User: This minibinder is designed against a bacterial Immunity protein 30 domain-containing protein.

Target: MDKNNHIQQLINSRKLSTNEEYELFEGALQALHMSISIDDIADICKAFCDDTKDDEVMFGIIHLIEQLQGEEYLKTIAICTPDMKDAHDWAMTLNKRIINSQKYFEKYIEIIGELEKDYKEKILKLLVDVKNDNPKRFGNKIDMLIERTE

Starting binder: SKKREEEAEKLFEKLMKLMEELIEKLEERGEMDEEFRREFREEYEEIRKISRRLRKIASPEFKEKMRKELKKGWRQIFDNIAPGDFPEFERREE

How does it sit?

Advisor: Binder helix 2 sets arginines against target Tyr22, Asp54 and Glu56. In helix 3, Trp74 and Phe78 rest on target Asp55 and Glu56, with Phe78 also reaching Phe59 and Trp90. The following loop crosses target Arg97. All structures and binding changes here are predictions, not measurements.

User: Each step makes a replacement in the parent, the best binder so far. In helix 3, Glu64 forms a salt bridge with target Lys53. True or false: p.Glu64Ile changes predicted binding very little.

Advisor: True. Isoleucine finds no steady partner, so the bridge seems dispensable. The parent stays.

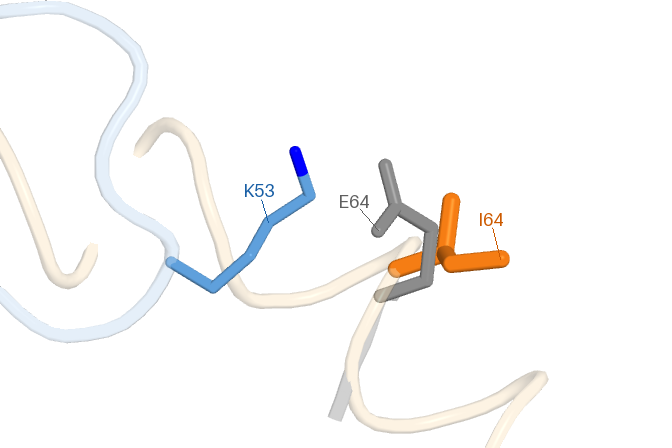
Binder p.Glu64Ile beside target Lys53, with the old side chain gray, the new one orange and target residues blue. Throughout, dashed lines are the polar contacts of just the one model drawn; some don't hold up in repeat predictions, and the text doesn't count them.

User: Loop residue Arg91 has no lasting target contact. Is p.Arg91Asp predicted to bind more tightly than the parent?

Advisor: No, about as tightly, and it is not kept. Aspartate also stays unengaged, although binder Phe86 now meets target Phe59.

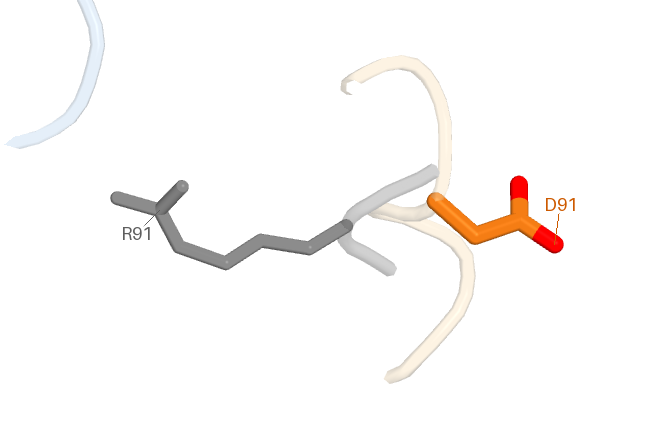
Binder p.Arg91Asp, the old binder overlaid on the new pose, with no target residue near enough to draw.

User: Arg75 in helix 3 only grazes target Asp89. Does p.Arg75Phe leave predicted affinity unchanged?

Advisor: No, it increases, and this becomes the parent. The ring lies against target Asp55, Asp89, Trp90 and Thr93, probably burying surface that the flexible arginine left open. Binder Arg52 also engages target Tyr22 and Glu56, and Arg67 takes over Lys71's salt bridge to target Asp55.

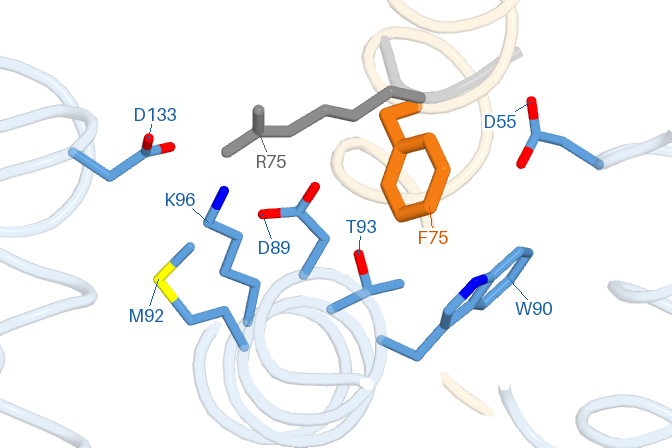
Binder p.Arg75Phe among target Asp55, Asp89, Trp90 and Thr93.

User: Asn80 in helix 3 hydrogen-bonds to target Arg137. True or false: p.Asn80Leu hardly alters predicted binding.

Advisor: True. Leucine rests against that arginine instead, so nonpolar contact may serve about as well. The parent stays.

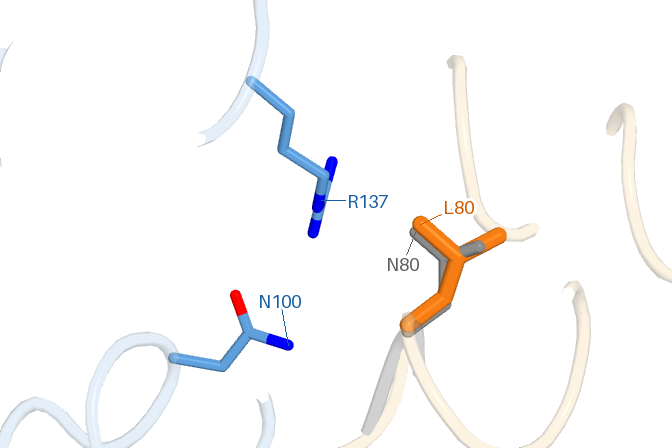
Binder p.Asn80Leu near target Asn100 and Arg137.

User: Loop residue Ile81 leans on target Arg97. Does p.Ile81Glu bind more tightly in the model?

Advisor: No, less tightly, so it is dropped. Glutamate gains a salt bridge to target Arg97 and a backbone hydrogen bond to Asn100. However, the pose shifts, and binder Arg52 and Arg67 lose their bonds to target Tyr22, Glu56 and Asp55. Accommodating a long, charged side chain may cost more than its bridge returns.

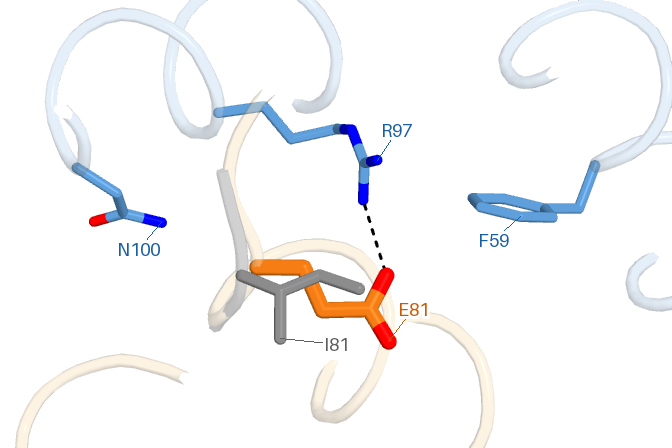
Binder p.Ile81Glu near target Phe59, Arg97 and Asn100.

User: In the parent, Arg55 of helix 2 hydrogen-bonds to target Asn19, lies against Tyr22 and pairs with Asp54. Does p.Arg55Lys preserve predicted affinity?

Advisor: Yes, it is intact. Lysine retains only the salt bridge, and the pose shifts, with contacts gained and lost elsewhere that may balance out. The parent stays.

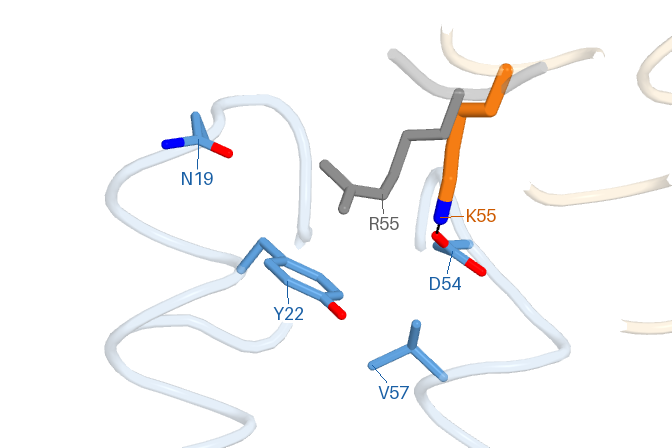
Binder p.Arg55Lys near target Asn19, Tyr22 and Asp54.

User: Loop residue Phe89 rests on target His63. True or false: p.Phe89Gln makes little difference to computed binding.

Advisor: True. Glutamine holds no steady contact, suggesting that the ring contributes little. The replacement is not kept.

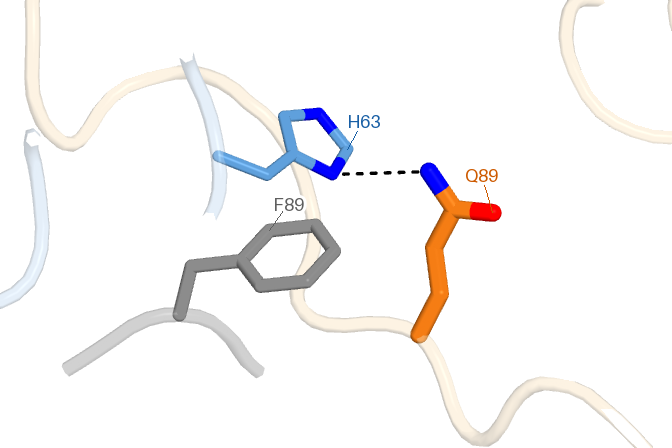
Binder p.Phe89Gln beside target His63, with the old binder overlaid on the new pose.

User: Further along, Arg92 touches target His33 and Met34. Is tighter binding predicted for p.Arg92Met?

Advisor: No, it is about equal. Methionine lets go of both, so this part of the tail probably bears little load. The parent stays.

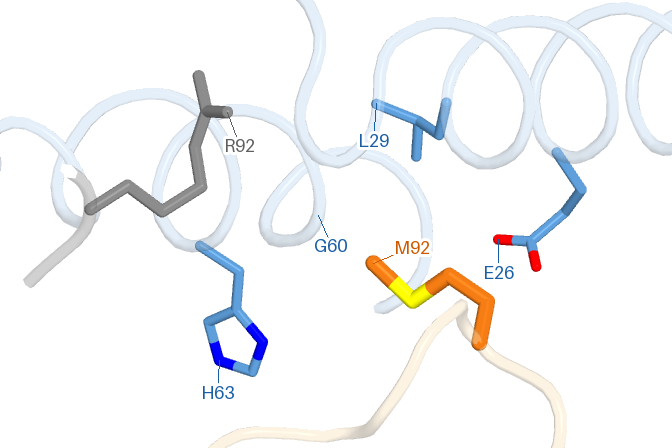
Binder p.Arg92Met near target Glu26, Leu29 and His63, with the old binder overlaid on the new pose.

User: Loop residue Pro83 nestles against target Glu66, Gln69 and Arg97. Is predicted affinity maintained with p.Pro83Asp?

Advisor: No, it drops sharply, and the variant is discarded. Its placement is too uncertain to describe new contacts. Plausibly, losing the proline ring loosens the loop, while the added negative charge repels target Glu66.

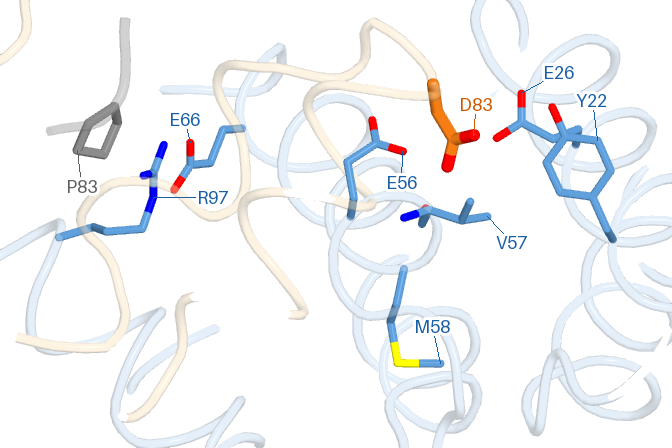
Binder p.Pro83Asp overlaid on the parent's pose, with target residues including Glu56, Glu66 and Arg97.

User: Back to Arg55, which contacts target Asn19, Tyr22 and Asp54. True or false: p.Arg55Gln has little effect on predicted binding.

Advisor: True. Glutamine simply rests against target Asp54. Together with the lysine result, this suggests that neither arginine's shape nor its charge is essential here. The parent stays.

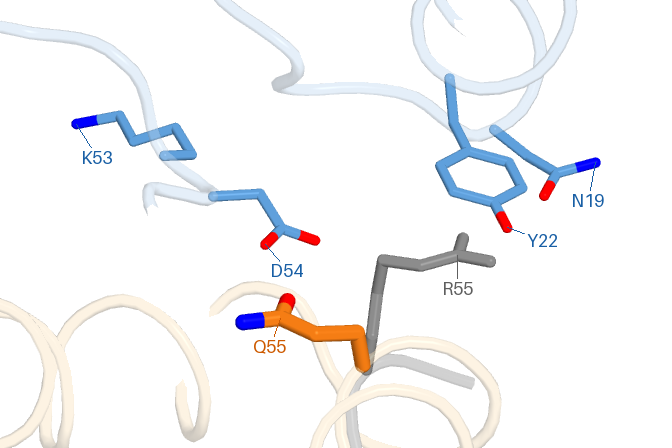
Binder p.Arg55Gln near target Asn19, Tyr22, Lys53 and Asp54.

User: Phe75 in helix 3 covers target Asp55, Asp89, Trp90 and Thr93. Is p.Phe75Ala expected to bind more tightly?

Advisor: No, less tightly, so phenylalanine stays. Alanine makes no lasting contact. Since arginine also does worse, the patch appears to reward a broad nonpolar face.

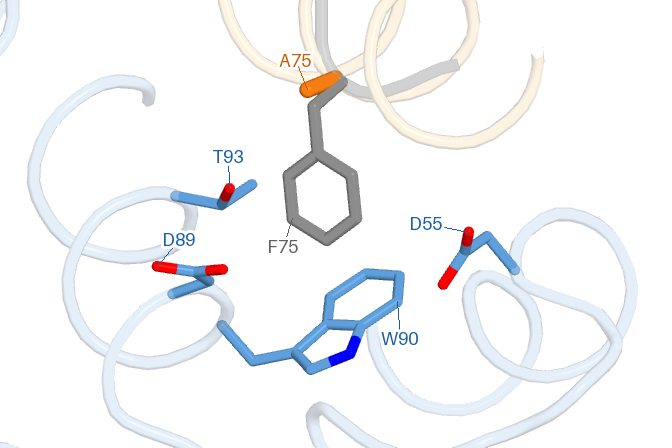
Binder p.Phe75Ala opposite target Asp55, Asp89, Trp90 and Thr93.

User: Arg48 in helix 2 lies against target Glu56 and forms a salt bridge with it. Does predicted affinity hold with p.Arg48Asn?

Advisor: No, it drops, and arginine stays. The shorter, neutral asparagine scarcely reaches target Glu56, and binder Arg52 and Arg67 also lose bonds to the target. Arg48 probably helps seat the helices against this acidic surface.

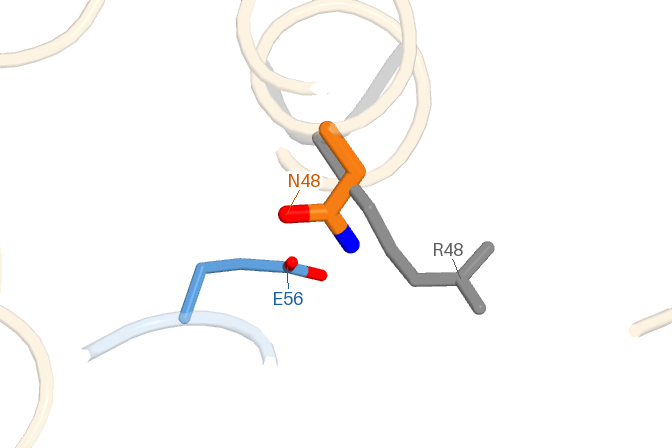
Binder p.Arg48Asn beside target Glu56.

User: Glu94, at the binder's tip, has no steady target partner. True or false: p.Glu94Lys changes modelled binding very little.

Advisor: True. Lysine finds none either, which likely explains why reversing the charge matters so little. The parent stays.

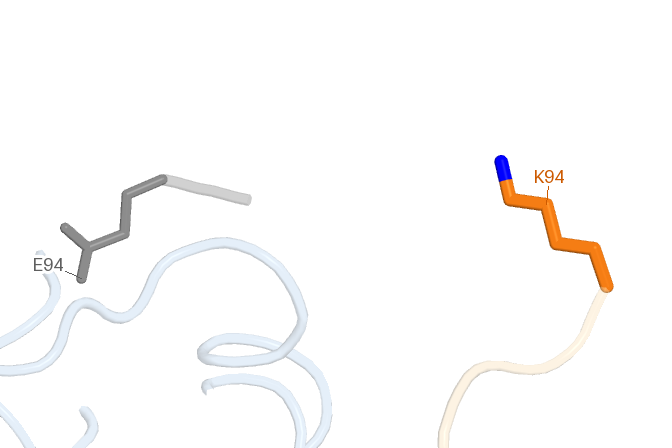
Binder p.Glu94Lys, the old binder overlaid on the new pose, with no target residue within drawing range.

User: Returning to Phe89, on target His63, is p.Phe89Met predicted to tighten binding?

Advisor: No, it binds about as tightly and is not kept. Methionine preserves the contact that glutamine loses, yet both fare alike, so that contact seems optional.

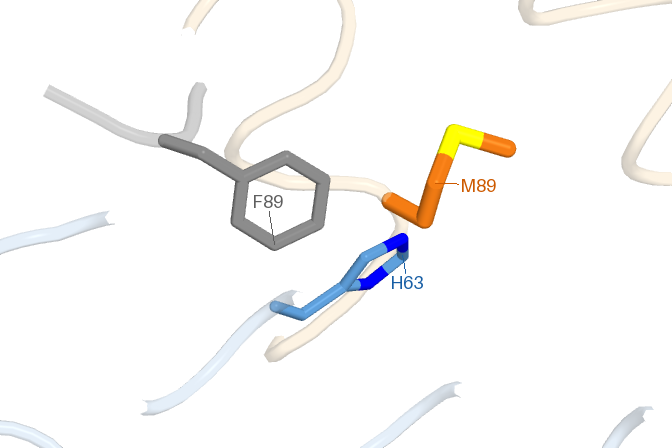
Binder p.Phe89Met beside target His63, with the old binder overlaid on the new pose.

User: The parent still has Ile81 against target Arg97. Does p.Ile81Thr leave predicted affinity as it is?

Advisor: No, it increases, and this becomes the parent. Threonine hydrogen-bonds to target Arg97, and its backbone to Asn100. The backbone of binder Ala82 also bonds to Arg97, while Phe86 and Phe89 gain contact with target Phe59 and His33. Glutamate makes the Asn100 bond too, so the advantage probably lies in a compact, uncharged side chain that keeps isoleucine's branching and adds a hydroxyl.

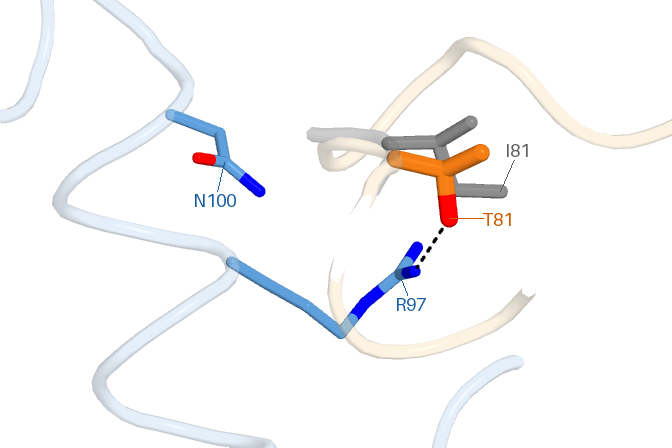
Binder p.Ile81Thr beside target Arg97 and Asn100.

User: Lys63 in helix 3 makes no steady target contact. True or false: p.Lys63Arg barely changes predicted binding.

Advisor: True. Arginine keeps the charge and is equally unengaged. Binder Arg67 and Lys71 rearrange their contacts without evident benefit, so the parent stays.

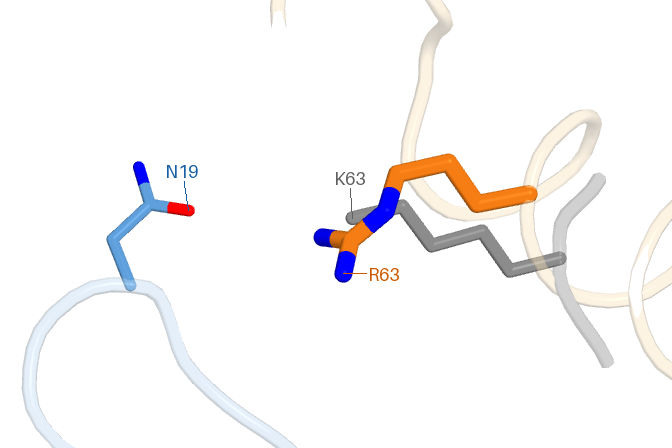
Binder p.Lys63Arg near target Asn19.

User: Which design comes out best, and what does this target want?

Advisor: The best carries p.Arg75Phe/p.Ile81Thr. It is predicted to bind far better than the start, with a confidently modelled interface.

Final binder: SKKREEEAEKLFEKLMKLMEELIEKLEERGEMDEEFRREFREEYEEIRKISRRLRKIASPEFKEKMRKELKKGWFQIFDNTAPGDFPEFERREE

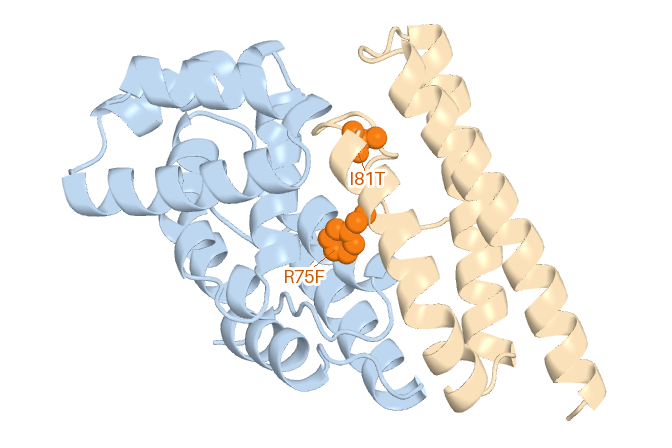
The whole final complex, with the target pale blue, the binder pale orange and side chains that differ from the start as orange spheres.

The predictions favor a long, positive side chain at binder position 48 for target Glu56, and an aromatic ring at 75 beside target Trp90. Around target Arg97, they favor a small, neutral hydrogen-bonding residue at 81 and proline at 83. Binder Trp74, Phe78 and Asp79 also lie in the interface, but their importance is untested. Binder positions 55, 63, 64, 80, 89, 91, 92 and 94 tolerate the replacements tried, without a clear gain.

The predictions argue against trading Arg48 for a short neutral residue, shrinking Phe75, or placing acids at 81 or 83, even with the target's positive Arg97 close by.